Substitutions in a nanobody against the toxin CcdB

The site on the Alphaproteobacteria toxin CcdB poses a problem of mixed chemistry. Aliphatic side chains and an exposed tryptophan lie among loops with charged groups and open backbone, so a binder has to cover nonpolar surface without leaving polar atoms unpaired. The binder here is a 126-residue nanobody. All structures and binding outcomes below come from a prediction model, and none has been measured experimentally.

Target sequence: MAQFDVYAPANGTALVVDIQSDVLDGLATRAVIPLVPLQAAPKPIIRLNPMMDVNGIAHSLMTDWMSAVPKSVLGQPVTNLAAHRDSIVSAVDMLVTGI

Starting nanobody: QVQLVESGGGLVQPGGSLRLSCAASGSGVISLQRGWYRQAPGKQRELVAHISALGITKYADSVKGRFTISRDNAKNTVYLQMNSLKPEDTAVYYCNEKVLKFYEDEDPSFDIEFSWGQGTQVTVSS

Backbone model:
Amino acid sequence: MAQFDVYAPANGTALVVDIQSDVLDGLATRAVIPLVPLQAAPKPIIRLNPMMDVNGIAHSLMTDWMSAVPKSVLGQPVTNLAAHRDSIVSAVDMLVTGI
Amino acid sequence: QVQLVESGGGLVQPGGSLRLSCAASGSGVISLQRGWYRQAPGKQRELVAHISALGITKYADSVKGRFTISRDNAKNTVYLQMNSLKPEDTAVYYCNEKVLKFYEDEDPSFDIEFSWGQGTQVTVSS
């Protein structure tokens, strides 16, 4: 598993993106942020919930829903969002520092 | 399974106050966001307020400054304090929760689920 790997749920359409640094790969948990298809997403909070395309479908990054889950529940990644790194890191910076 | 129980609705005069409660039950879930929606007769259900697991709040423009959403993690309960109530606030108020569930047993997996309560009536009338 790598930073920005995206995982699908057992049921439903909301995905999660793994934002945990690769240097922390030894931990039993991963920090994840849900990705919700735009049609099902709450009204976005400026800078906190950027939109990004995931396998051809627009999603909202729900940064304020950040959670930690056991590695074992994630399974195999369906894609990787490293191409959106700047957007994701900017949203996380907003959450943590407010800048 | 997450189950949501709303309480605190009732009849109140204009300018009055009510506090709604939404208690959640269920194990093996992470609360991502809980909130209140309302539906007046003949209208579509609309967002009133929500609070994320990290405490980030959002309010509909029509209730800003009058309503306050808060959370008591020990009781797994979210509150909506409604002050300066107006006849336009008359509606059925529904609790909604978005949760992350995960299973660590034979078939490890996760899900993100949306759940609704049964609703509680708020009536603002002279």

Numbering runs sequentially along each chain and follows no antibody scheme. Substitutions are always in the nanobody. Each mutant is compared with the reference, the best design so far, which at first is the starting nanobody.

The first mutant combines L100V and F110V in CDR3. L100 rests against target V69, while F110 lies among target Y7, A8, P9, V16, V73 and L74 and makes a backbone hydrogen bond with A10. The result is a large predicted loss. The model cannot place this mutant reliably, so its contacts are unknown. Valine may be too short at either position, but the two effects cannot be separated.

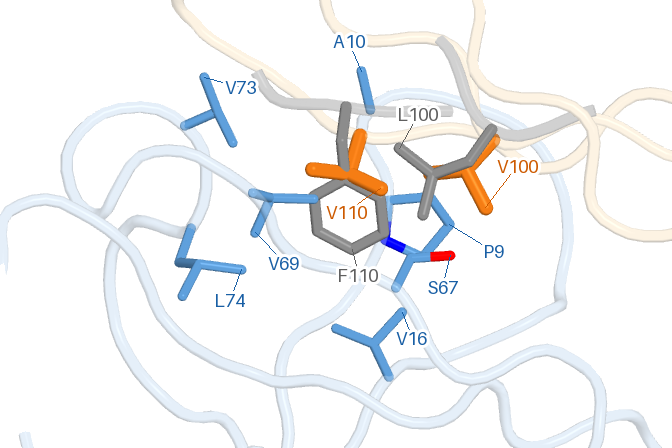
L100V and F110V laid onto the reference pose near target P9, V16, V69 and V73, with old side chains gray, new ones orange and target residues blue. Only one of the repeated predictions is pictured each time, with dashes for its possible hydrogen bonds; the text follows the consensus of the predictions, so the two can differ.

I56D changes a CDR2 isoleucine that leans on target D64. This mutant is predicted to bind more weakly. The aspartate only grazes target D64 and L95, and the likely cost is a negative charge beside another carboxylate, along with less nonpolar contact.

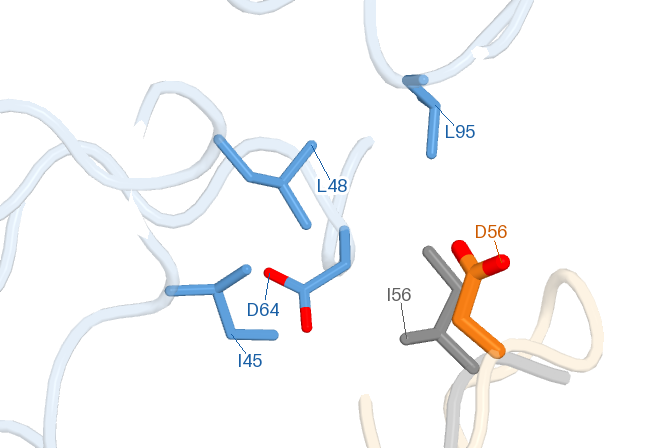
I56D with target I45, L48, D64 and L95.

S109N replaces a CDR3 serine in glancing contact with target A10 and V73. Predicted binding is essentially unchanged. The asparagine settles against A10, apparently to little benefit, and the reference keeps its serine.

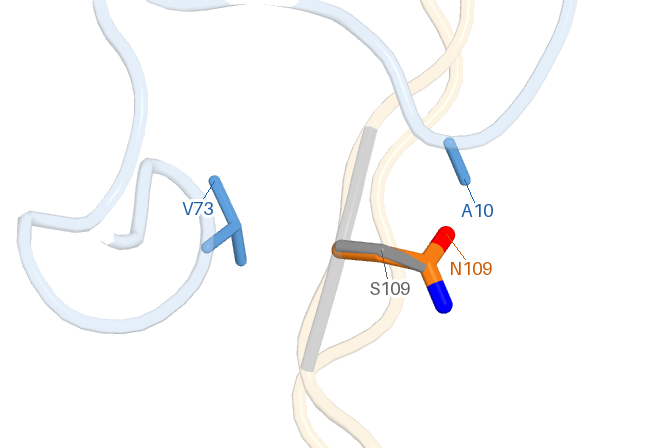
S109N beside target A10 and V73.

F110P alters only the phenylalanine that spans target Y7 to P9, V16, V73 and L74. It is computed to be strongly unfavorable, and no dependable pose emerges. Proline removes the aromatic ring, restricts the backbone and lacks an amide hydrogen, so it could disrupt both the packing and the pairing with target A10.

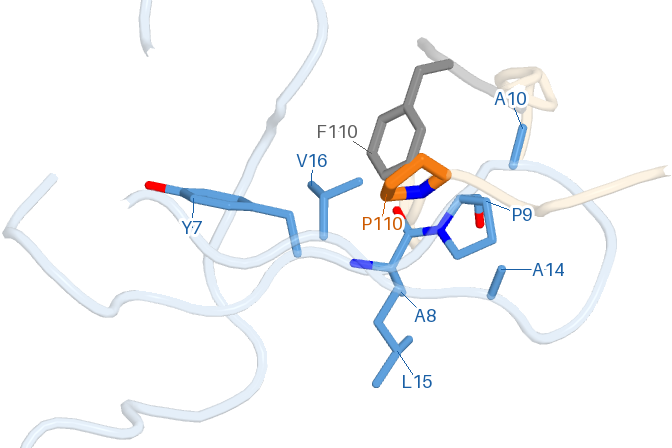
F110P laid onto the reference pose near target Y7, A8, P9, A10 and V16.

Q33M and K58Y come together. Q33 in CDR1 contacts target W65, and K58 in CDR2 lies along target K43 and hydrogen bonds to its backbone. The pair gives a predicted loss. Both new side chains keep their packing partners, and nanobody H50 reaches target P42, but the hydrogen bond to K43 disappears. That may explain the loss, though the methionine could contribute too.

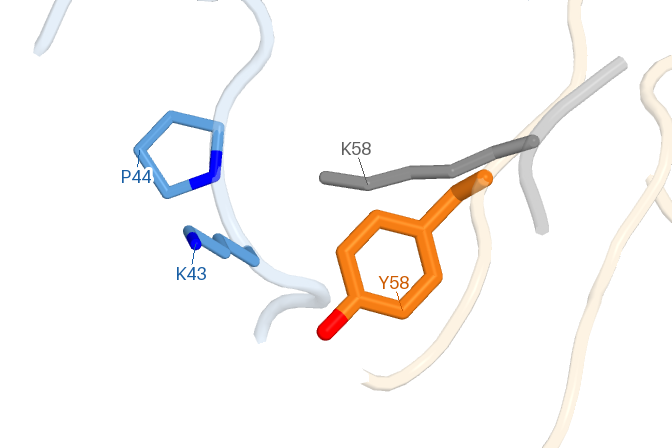
K58Y with target K43 and P44.

The next mutant carries I30S and A53Y. I30 in CDR1 sits against target S67, whereas A53 in CDR2 has no consistent partner. It is predicted to bind worse. The serine hardly reaches S67 and the tyrosine finds no lasting contact, so the mutant seems to give up packing for nothing in return. Neither substitution is tested alone.

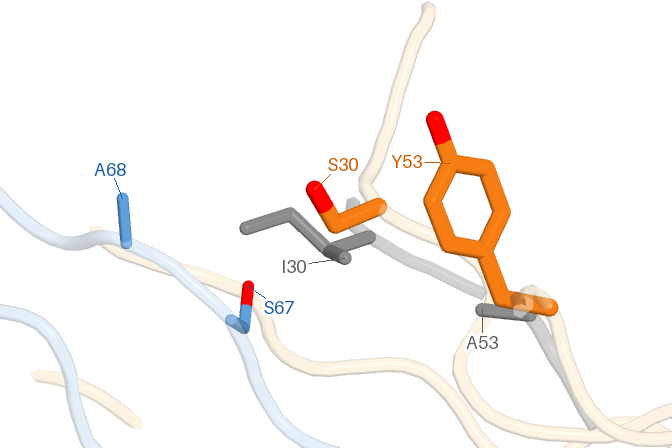
I30S and A53Y, with target S67 and A68.

L100N exchanges the leucine on target V69 for a polar side chain of similar size. The predicted loss is large, and the model settles on no credible complex. With F110 intact, this shows that position 100 matters in its own right. The leucine may shield V69, help hold CDR3 in shape, or both.

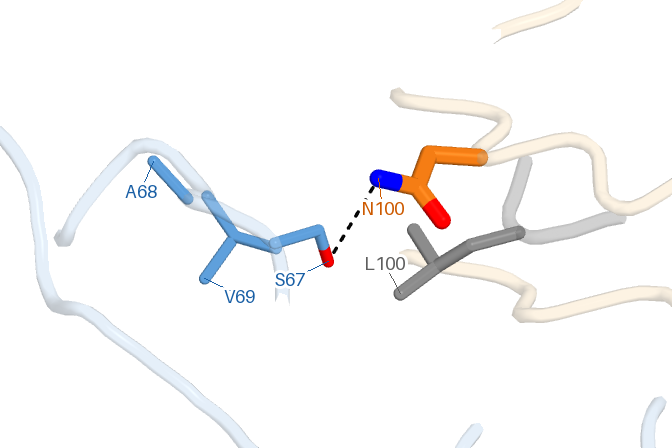
L100N near target S67, A68 and V69.

L32A shortens a CDR1 leucine that lies on target W65. The substitution is computed to be unfavorable. Alanine makes no sustained contact, and nanobody I30 also leaves target S67, although nanobody P108 picks up target V73. CDR1 probably needs the leucine's reach to stay seated on the indole ring.

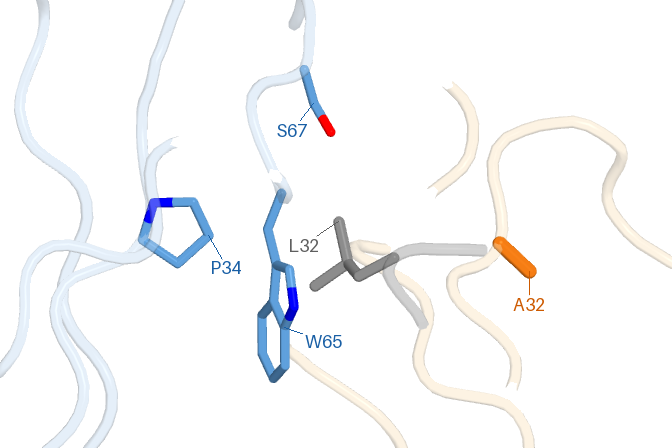
L32A with target P34, W65 and S67.

S109G removes the side chain that brushes target A10 and V73. There is no appreciable predicted change. Glycine stays marginally in touch with V73, while nanobody F110 loses its contact with that residue. The serine seems to contribute little, and the reference stays as it is.

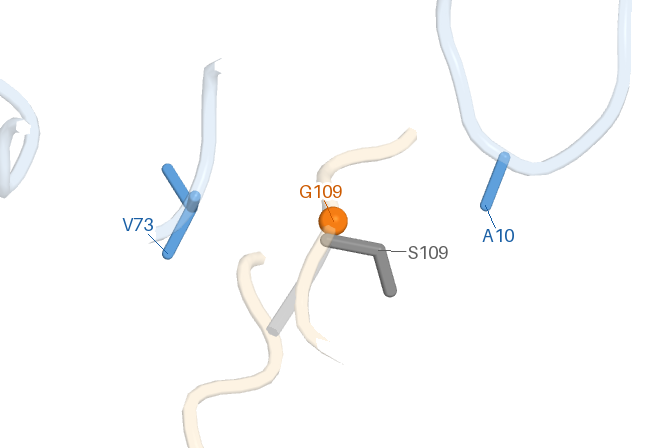
S109G beside target A10 and V73.

F102L replaces a CDR3 ring that covers target P70 and V73. This mutant is predicted to bind more tightly and becomes the reference. The leucine lies against target V69 instead, nanobody P108 meets target S72, and nanobody E104 leaves P70. Leucine's shape may let the loop settle better along this stretch, although the exchange of contacts does not by itself explain the gain.

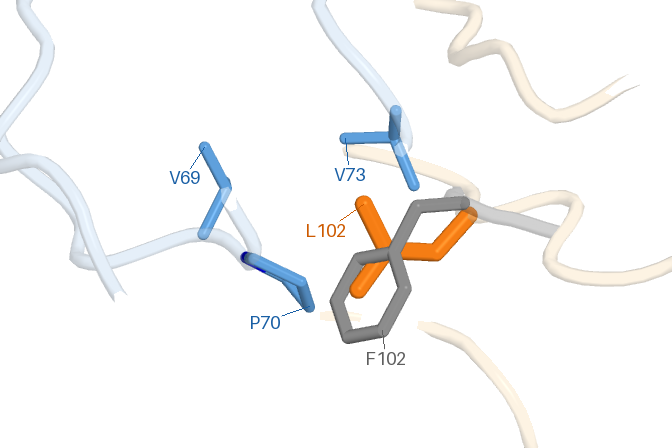
F102L with target V69, P70 and V73.

K98Y changes a CDR3 lysine whose chain runs across target W65. It brings a predicted gain and is carried forward with F102L. The tyrosine keeps W65, adds target P42 and hydrogen bonds to the backbone of target A40. Nanobody Q33 now hydrogen bonds to W65, framework L47 reaches target K43 and P108 touches target V73, while L100 loses target V69 and F110 loses V73. A ring with a polar tip plausibly suits this spot because it can pack against proline and tryptophan while satisfying the nearby backbone.

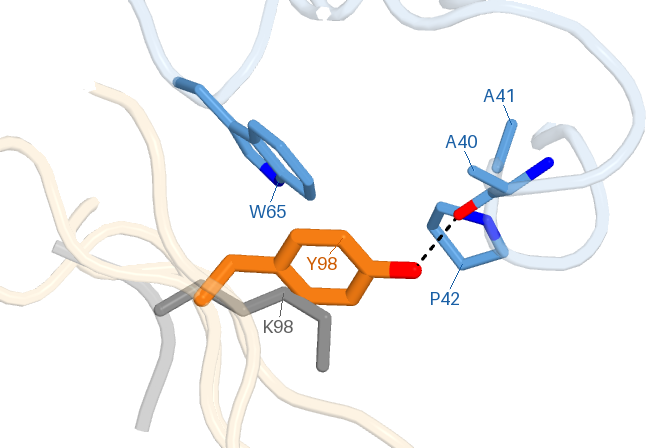
K98Y with target A40, A41, P42 and W65.

S109G is tried again on this reference, where the serine still only skims target A10 and V73. The substitution is computed to be neutral and is not kept. Glycine remains at the edge of V73. Nanobody I56, Y103 and F110 gain contacts with target L95, A10 and L15 respectively, and P108 loses S72 and V73, with no evident net effect.

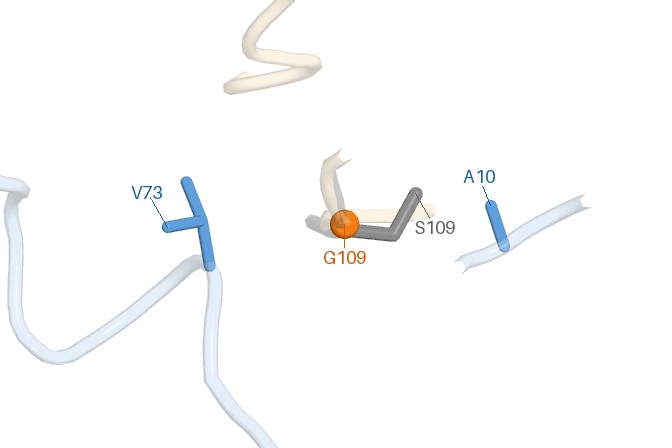
S109G in the F102L, K98Y background, beside target A10 and V73.

L32T is paired with D111N. L32 covers target W65, and D111 in CDR3 nestles against target A10 and N11, hydrogen bonding to the backbone from A10 to G12 and to the N11 side chain. The mutant is predicted to bind far more weakly. Threonine loses W65, and asparagine holds only N11. The pose shifts, bringing nanobody Y37, Q44 and R45 onto target P42 and K43, while the Q33 bond to W65 and the packing of L47 and S52 are lost. A carboxylate is probably better than an amide at accepting hydrogen bonds from this loop, but L32A has already shown a cost to shortening position 32, so D111N cannot take all the blame.

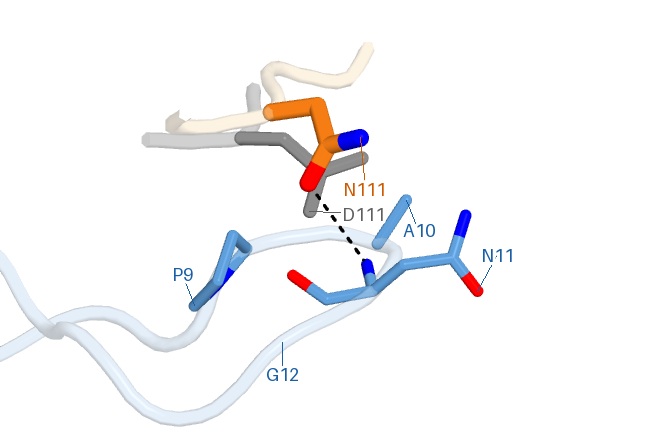
D111N with target P9, A10, N11 and G12.

Y98F removes just the hydroxyl from the tyrosine that contacts target P42 and W65 and bonds to the A40 backbone. A large predicted loss follows. The ring keeps W65 but moves to target A14, P34 and V36. Nanobody I112 picks up target P9 and N11, and F110 regains V73, but L32 and Q33 lose their W65 interactions and L47 leaves K43. The hydroxyl seems to fix where the ring sits. Without a polar tip, which lysine also had, the side chain may slip into a greasier spot and unsettle its neighbors.

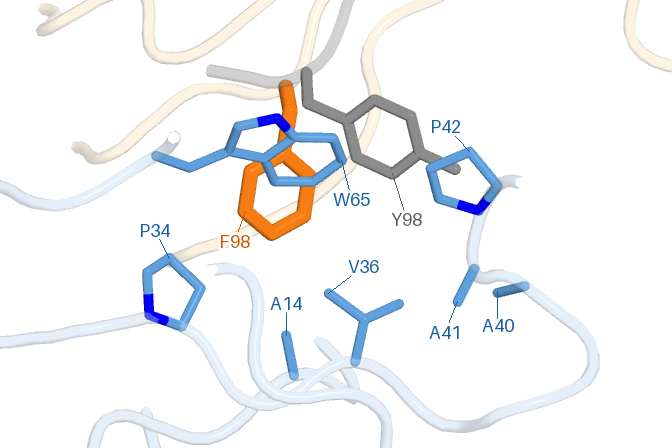
Y98F with target A14, P34, V36, A40, P42 and W65.

A53K and I56V are both in CDR2, where A53 has no regular partner and I56 contacts target D64. Together they are computed to be favorable, and both enter the reference. The lysine hydrogen bonds to the backbone of target M66, and the valine fits against target I45, L48 and D64. Nanobody S52 gains a hydrogen bond to D64, and L54 pairs with it backbone to backbone. The loop appears to seat more closely, whether through the new polar link, the smaller hydrophobe or both.

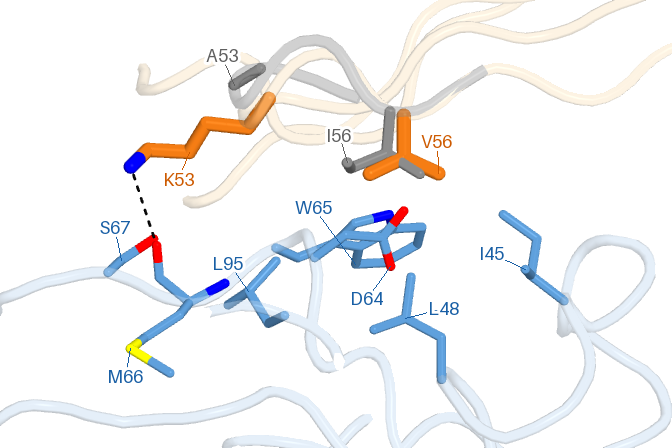
A53K and I56V with target I45, L48, D64 and M66.

L102V is combined with F110L. L102 rests on target V69, and F110 occupies the patch formed by target Y7 to P9, V16, V73 and L74. This mutant is predicted to bind much worse. Valine moves to target P70 and V73. Leucine touches V16, V69 and V73 but gives up Y7 to P9, L74 and the backbone bond with A10, and neighboring D111 loses its bonds to the A10 and N11 backbone. The aromatic ring probably holds this part of CDR3 against the target loop, though L102V may share the cost.

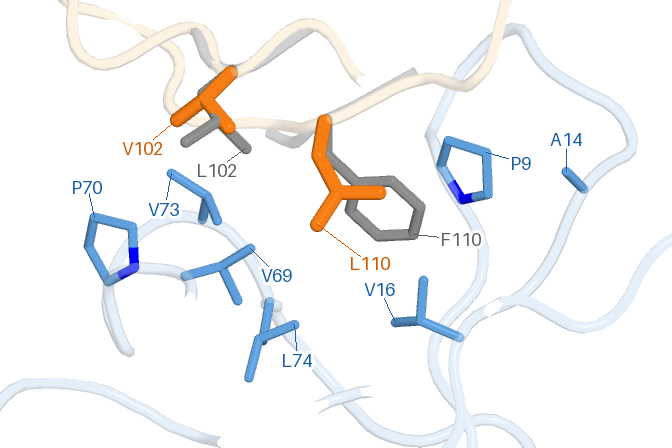
L102V and F110L with target P9, V16, V69, P70, V73 and L74.

The best design overall carries A53K, I56V, K98Y and F102L. It shows a large predicted gain over the starting nanobody, and its interface is modelled with confidence.

Final nanobody: QVQLVESGGGLVQPGGSLRLSCAASGSGVISLQRGWYRQAPGKQRELVAHISKLGVTKYADSVKGRFTISRDNAKNTVYLQMNSLKPEDTAVYYCNEYVLKLYEDEDPSFDIEFSWGQGTQVTVSS

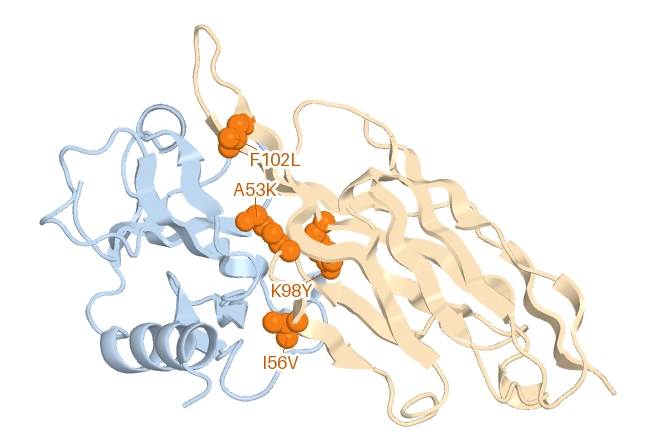
The final complex, with the target pale blue, the nanobody pale orange and side chains that differ from the start as orange spheres.

The predictions favor a binder that holds three parts of this target. At the loop from target Y7 to G12 and the adjoining nonpolar patch, they favor phenylalanine at nanobody position 110 and aspartate at 111, with I112 on target A14 and P34. Around target W65 they favor leucine at 32, glutamine at 33 and tyrosine at 98, its hydroxyl within reach of the A40 backbone. Around target D64 they favor CDR2 hydrogen bonds from S52 and L54, with lysine at 53 and a small hydrophobe at 56, which are supported only as a pair. Leucine is preferred at 102, against target V69, and at 100, even though that residue has no steady target contact in the final model.

The changes to avoid are an acid at 56, a short side chain at 32, asparagine at 100, proline at 110 and a ring without its hydroxyl at 98. Aliphatic replacements for F110, asparagine at 111 and the Q33M, K58Y and I30S, A53Y pairs are also disfavored, but only on evidence from double mutants. Position 109 accepts serine, asparagine or glycine with little predicted effect.